Interviewer: A tryptophan sits among histidines and a methionine on the helical part of our site, with loops alongside. The target is a DUF2470 domain-containing protein from flowering plants.

Its sequence is: MWVIPSEYSDAEPDPLRNFAESIVEEMNSKHAEDVHRIYSIYVESDFQATDVKMIWVDRLGFDLHVHSGEGTFAARIPFAREVSDEKGVKSSFNMMSHHAWEVEKSYAAPEFEKVELLKKVR

The starting minibinder is: QNIYEEILKNFDSMERNAIYGIMEYFKFFGLNLLALSDEGIIERLEHFLSPEKAKEAFEIVKSYKEYLKSQ

Modelled complex:
Amino acid sequence: MWVIPSEYSDAEPDPLRNFAESIVEEMNSKHAEDVHRIYSIYVESDFQATDVKMIWVDRLGFDLHVHSGEGTFAARIPFAREVSDEKGVKSSFNMMSHHAWEVEKSYAAPEFEKVELLKKVR
Amino acid sequence: QNIYEEILKNFDSMERNAIYGIMEYFKFFGLNLLALSDEGIIERLEHFLSPEKAKEAFEIVKSYKEYLKSQ
Repeated sequence: MWVIPSEYSDAEPDPLRNFAESIVEEMNSKHAEDVHRIYSIYVESDFQATDVKMIWVDRLGFDLHVHSGEGTFAARIPFAREVSDEKGVKSSFNMMSHHAWEVEKSYAAPEFEKVELLKKVR
Repeated sequence: QNIYEEILKNFDSMERNAIYGIMEYFKFFGLNLLALSDEGIIERLEHFLSPEKAKEAFEIVKSYKEYLKSQ
């Protein structure tokens, strides 16, 4: 798992808030295979997903809803570093997507920790 | 550069994203792209692109490698 800096101010508006909806739409419509691969590699899970959607993004990471025959679950994927704009999100997502592919192929890839599925979404 | 803009015209935004993702991955983690063979680059491109488009995209990644050598 990437380290998320804890010293960031929670009082300031997230720099991505005006772009978050369009970024999410683009990732789900144009990068769905990559979103699914990120789930498969970065999330500790015992089941196969039928669909994976990004539902939110902010300066520290993004949230997924993972659909399966057992219901819908959430997962939170951190960026390796804080991002500050739309370009940074796309750069980090591209990098993470390729990292996930290298792991999938069993190439020598940087170490990472998987995240756990969060509470079931009802 | 301008010649890469002509090559990139044949790629949609998702395909361009796949090409940049390889270069960004190596850059971000400080991995040595120069150590990757031509075949290793093509293999990675072919996972995200058709074989024909991977050959076209290879020229972009190879040019980036040459740039890194000049640094």

How do they meet?

Designer: All structures and outcomes here are computed, not measured. The binder's second helix lies against target Ser91, Met95 and His98, while its fourth meets that tryptophan, Trp101.

Interviewer: What about the binder mutant with tryptophan in place of Phe29, glutamine in place of Arg44 and tyrosine in place of Phe48?

Designer: It ranks far lower, with no reliable pose. Originally, loop residue Phe29 touches target Met95, His99 and Pro110, while fourth-helix Arg44 and Phe48 meet Trp101. Glutamine cannot keep arginine's salt bridge to target Glu102, which may contribute.

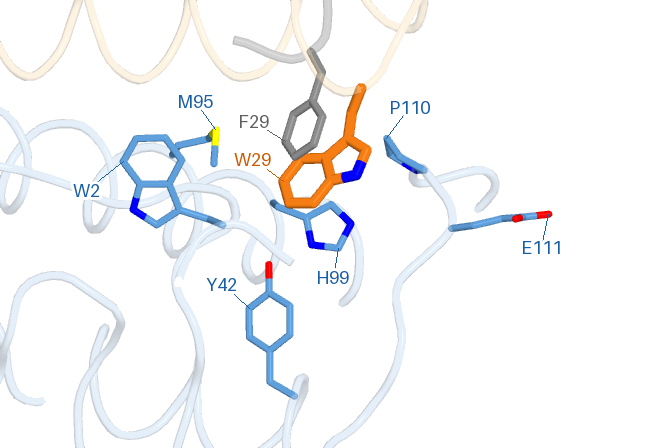
Tryptophan (orange) in place of Phe29 (gray), with target residues including Met95, His99 and Pro110 in blue. The close-ups each come from a single predicted structure, whose polar contacts are dashed; the text follows the consensus of the predictions, so the two can differ.

Interviewer: And phenylalanine in place of Tyr4, proline in place of Gly30 and glutamate in place of Gly40?

Designer: This scores far above the start and becomes the working design. These positions, in the first, third and fourth helices, make no steady target contact. Binder Asn32 gains packing against target Pro110, and binder Glu43 loses its hydrogen bond to Tyr107. That hardly explains the gain; replacing flexible glycines might steady the fold.

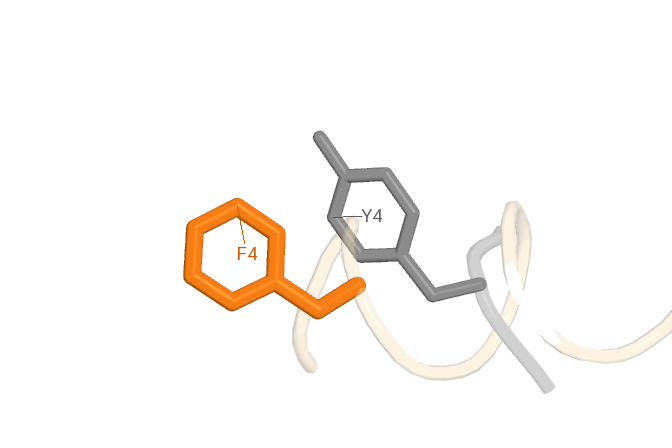
Phenylalanine in place of Tyr4, with no target residue nearby.

Interviewer: Tyrosine in place of Phe28, with isoleucine in place of Phe29?

Designer: The pair is predicted to be strongly deleterious, leaving placement uncertain. Phe28 ends the second helix against target Ala80, Arg81 and Met95, and Phe29 shares Met95. An added hydroxyl and a branched neighbour may fit that patch poorly.

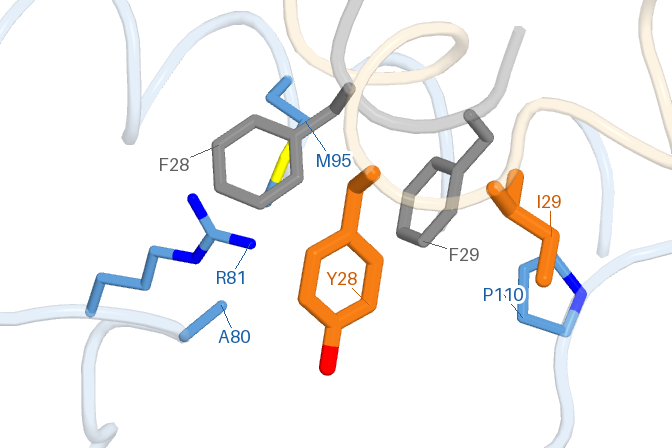
Tyrosine and isoleucine replacing Phe28 and Phe29, near target Arg81, Met95 and Pro110.

Interviewer: Glutamate in place of Tyr25 and isoleucine in place of Phe28?

Designer: They are expected to reduce affinity sharply, and no dependable pose emerges. Second-helix Tyr25 spans target His98, His99, Glu102 and Pro110. Both binder rings disappear, and Glu102 could repel the new glutamate.

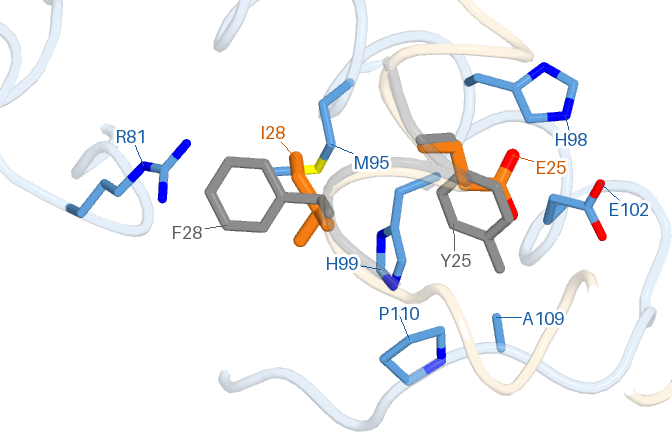
Glutamate and isoleucine replacing Tyr25 and Phe28, overlaid on the earlier pose near target Met95 and Glu102.

Interviewer: How about proline in place of Ile22 and valine in place of Phe48?

Designer: That is predicted to be neutral, so the working design stays. Proline, in the second helix, keeps isoleucine's contact with target His98, but valine loses His98 and Trp101. New contacts may compensate: binder Tyr25 reaches target Met95, while binder Asn32 and Glu43 hydrogen-bond to the Ala108 backbone and Tyr107, respectively.

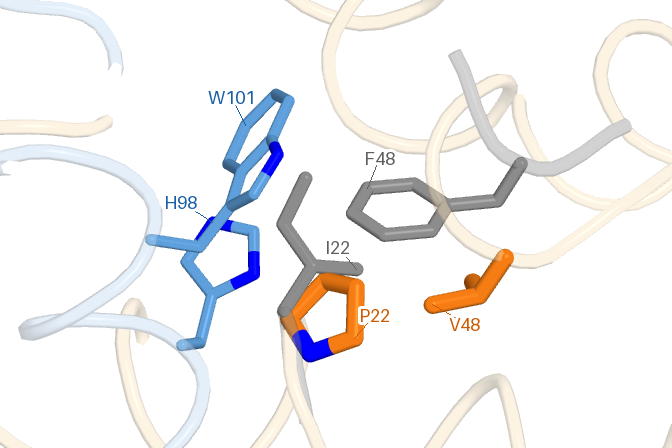
Proline and valine replacing Ile22 and Phe48, near target His98 and Trp101.

Interviewer: Asparagine in place of Glu24, arginine in place of Tyr25 and leucine in place of Asn32?

Designer: The mutant scores far below the working design and cannot be placed confidently. Second-helix Glu24 hydrogen-bonds to target Ser91 and rests against Asn94 and Met95. Shorter asparagine may not reach, though losing Tyr25's ring or altering third-helix Asn32 could also matter.

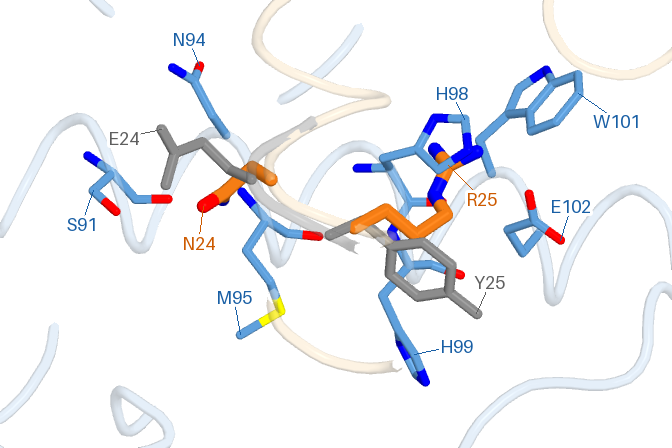
Asparagine and arginine replacing Glu24 and Tyr25, overlaid on the earlier pose near target Ser91 and His98.

Interviewer: Glutamine in place of both Tyr20 and Ile22?

Designer: It ranks much lower, with its position unresolved. On the second helix, Tyr20 only grazes target Asn94, whereas Ile22 leans on His98. A polar amide may serve that packing poorly.

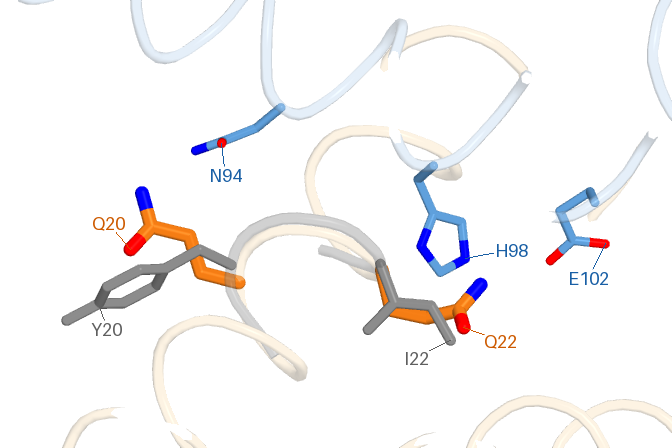
Glutamines replacing Tyr20 and Ile22, near target Asn94 and His98.

Interviewer: Threonine in place of Tyr20, lysine in place of Glu56 and glycine in place of Ala57?

Designer: These are predicted to be beneficial, and all carry forward. Threonine brushes target Asn94 just as tyrosine does, and the other two, in the fifth helix, have no lasting target contact. The contacts offer no explanation.

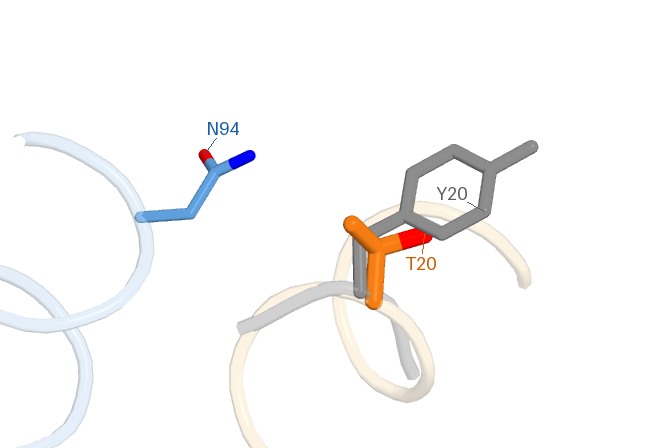
Threonine in place of Tyr20, beside target Asn94.

Interviewer: Tryptophan in place of both His47 and Phe48?

Designer: Expected affinity drops steeply, with no trustworthy pose. Both fourth-helix residues touch target Trp101; His47 also hydrogen-bonds to target Tyr107. Two larger rings might crowd this corner.

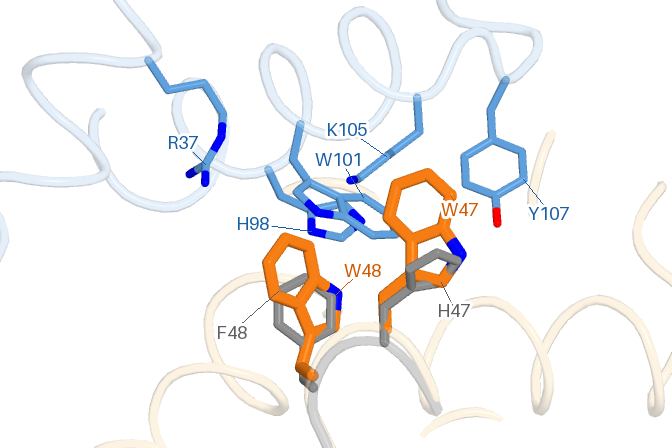
Tryptophans replacing His47 and Phe48, overlaid on the earlier pose near target Trp101 and Tyr107.

Interviewer: Tyrosine in place of Thr20, with valine in place of Asn32?

Designer: This is expected to enhance affinity and becomes the working design. The restored tyrosine still only skims target Asn94. Valine keeps asparagine's contact with target Pro110, whose nonpolar ring may prefer it, although neither replacement is tested alone.

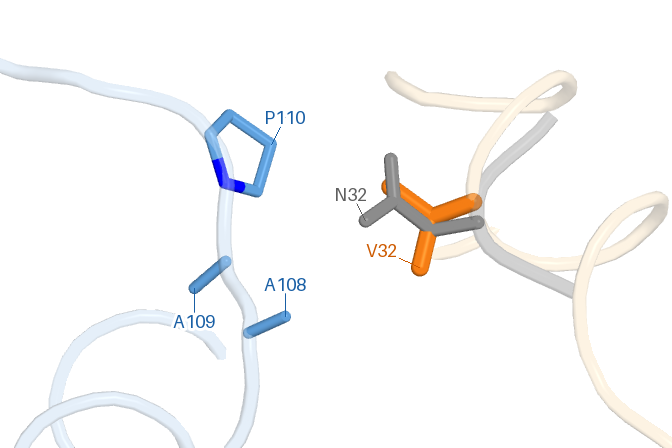
Valine in place of Asn32, near target Ala108, Ala109 and Pro110.

Interviewer: Proline in place of Glu24, valine in place of Phe28 and leucine in place of Phe29?

Designer: Together they rank far lower, without a convincing pose. All three original residues touch target Met95. Proline cannot supply glutamate's bond to target Ser91 and may distort the helix, while the smaller hydrophobic side chains could leave gaps.

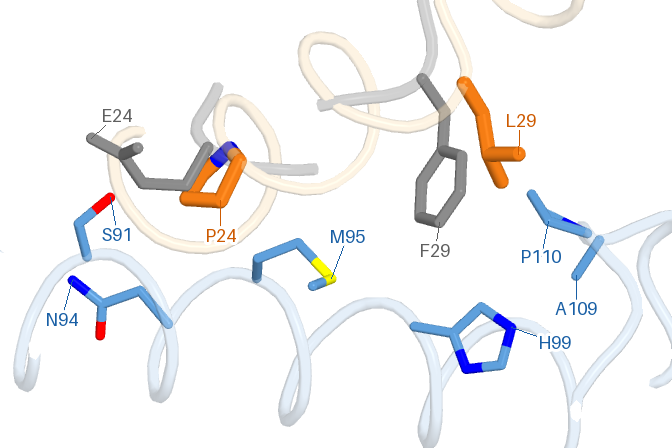
Proline and leucine replacing Glu24 and Phe29, overlaid on the earlier pose near target Ser91, Met95 and Pro110.

Interviewer: Leucine in place of both Tyr20 and Glu24, plus tryptophan in place of Phe28?

Designer: That is predicted to be highly deleterious, and the arrangement is uncertain. Leucine's side chain cannot hydrogen-bond to target Ser91, and tryptophan may be too bulky beside target Ala80 and Arg81.

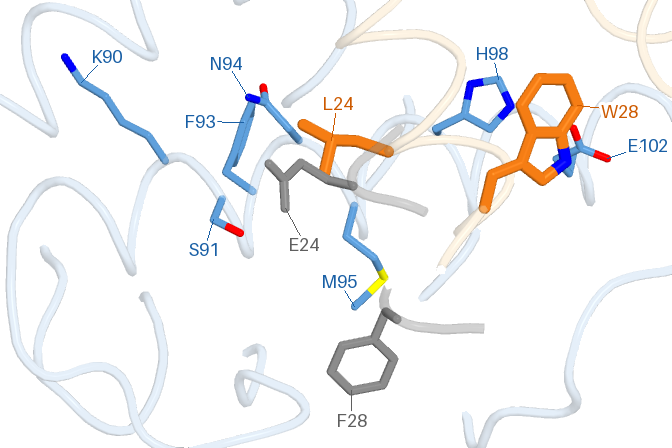
Leucine and tryptophan replacing Glu24 and Phe28, overlaid on the earlier pose near target Ser91 and Met95.

Interviewer: Serine in place of Gly21, asparagine in place of Ile22 and glutamate in place of Phe28?

Designer: It scores far below the working design, again lacking a reliable pose. Second-helix Gly21 lightly touches target Asn94, Met95 and His98, so room may be limited. The other replacements put polar groups where hydrophobic ones pack.

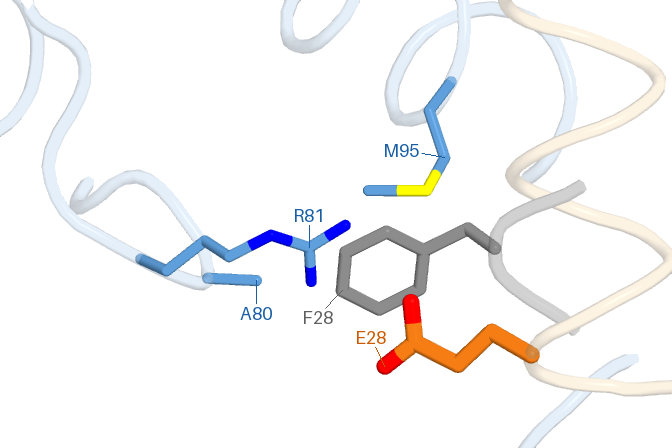
Glutamate in place of Phe28, near target Ala80, Arg81 and Met95.

Interviewer: Tryptophan in place of both Tyr20 and Phe48, with tyrosine in place of Val32?

Designer: The mutant ranks much lower. Binder Trp20 reaches target Lys87 and Ser91, and Tyr32 trades target Pro110 for hydrogen bonds to Glu102 and the Tyr107 backbone. But the binder shifts: its Trp48, Tyr25 and Phe29 lose target Trp101, Pro110 and Met95, respectively. The new contacts apparently cannot repay that lost packing.

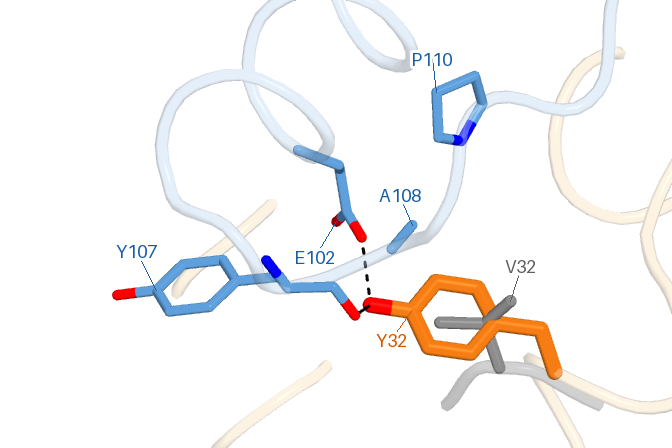
Tyrosine in place of Val32, near target Glu102, Tyr107 and Pro110.

Interviewer: Phenylalanine in place of Glu24, arginine in place of Phe28 and lysine in place of Arg44?

Designer: They are expected to reduce affinity greatly, with no clear placement. Lysine keeps the charge but may not reproduce arginine's packing against target Trp101, Glu102 and Tyr107. Disrupting the contacts with target Ser91 and Met95 could equally be responsible.

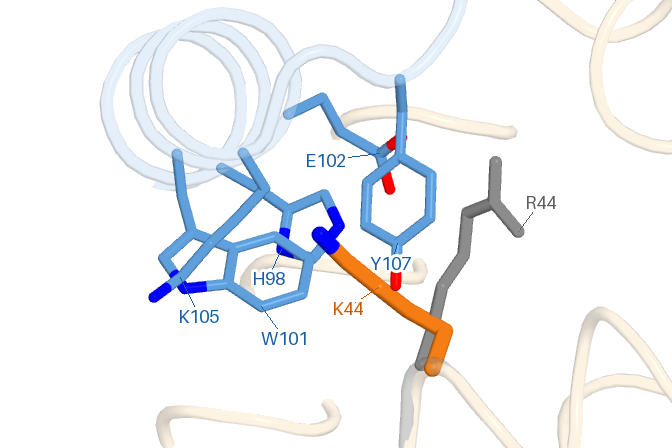
Lysine in place of Arg44, overlaid on the earlier pose near target Trp101, Glu102 and Tyr107.

Interviewer: Tyrosine in place of Phe28, with leucine in place of both Phe29 and Phe48?

Designer: This ranks far lower. Tyrosine hydrogen-bonds to target Arg81 but loses Ala80, binder Leu29 loses target Met95, and Leu48 meets target Asn94 instead of His98 and Trp101. In the shifted pose, binder Glu24 also leaves target Ser91, suggesting that the phenylalanines help seat the binder.

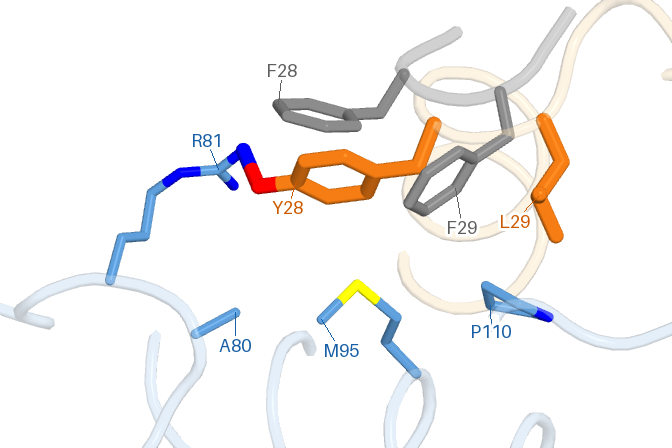
Tyrosine and leucine replacing Phe28 and Phe29, near target Arg81 and Met95, with the earlier binder overlaid.

Interviewer: Glutamine in place of Glu24 and phenylalanine in place of Tyr25?

Designer: The pair is predicted to be strongly deleterious. Glutamine keeps the bond to target Ser91 but loses packing there and at Asn94. Phenylalanine retains tyrosine's partners, while binder Arg44 loses packing against target Glu102. Such modest changes don't fully explain the drop; the charge or hydroxyl may matter.

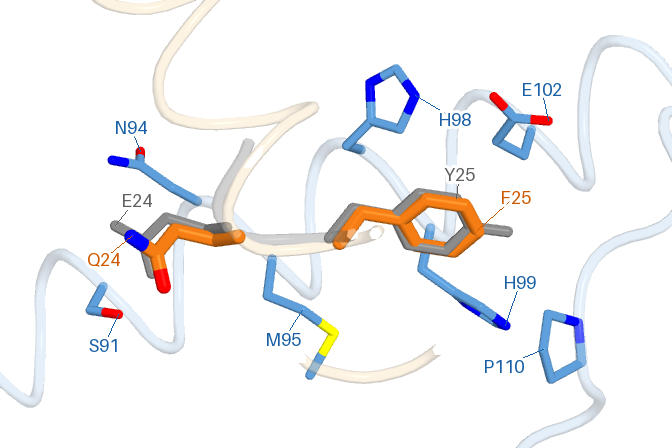
Glutamine and phenylalanine replacing Glu24 and Tyr25, near target Ser91, His98 and Glu102.

Interviewer: Which design ranks highest overall?

Designer: The one carrying Phe4, Pro30, Val32, Glu40, Lys56 and Gly57. It scores far above the start, with a confidently predicted interface.

Its sequence is: QNIFEEILKNFDSMERNAIYGIMEYFKFFPLVLLALSDEEIIERLEHFLSPEKAKKGFEIVKSYKEYLKSQ

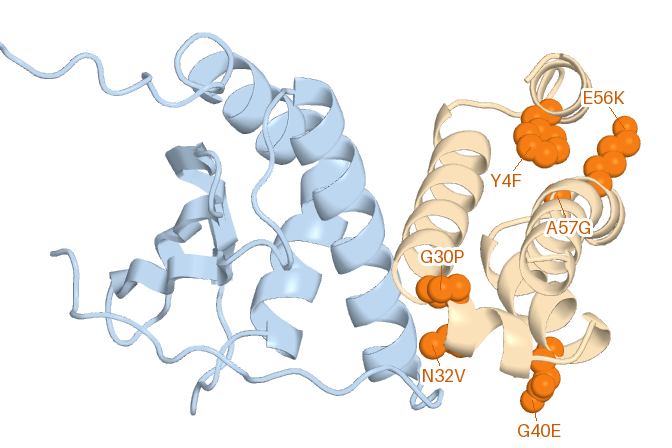
The final complex, with the target pale blue, the binder pale orange and changed side chains as orange spheres.

Interviewer: What does this target want from a binder?

Designer: The predictions favor binder Glu24 hydrogen-bonding to target Ser91, Tyr25's ring across target His98 and His99, and phenylalanines at 28 and 29 around target Met95. They also favor keeping binder Arg44 paired with target Glu102, compact Val32 against target Pro110, and His47 and Phe48 beside target Trp101, although one mutant tolerates valine at 48.

They disfavor combinations that alter binder positions 24, 25, 28 or 29, put an amide at 22 or enlarge 48. Because replacements come in groups, these individual preferences remain inferences, but every predicted gain preserves the central residues and changes only the rim or positions away from the target.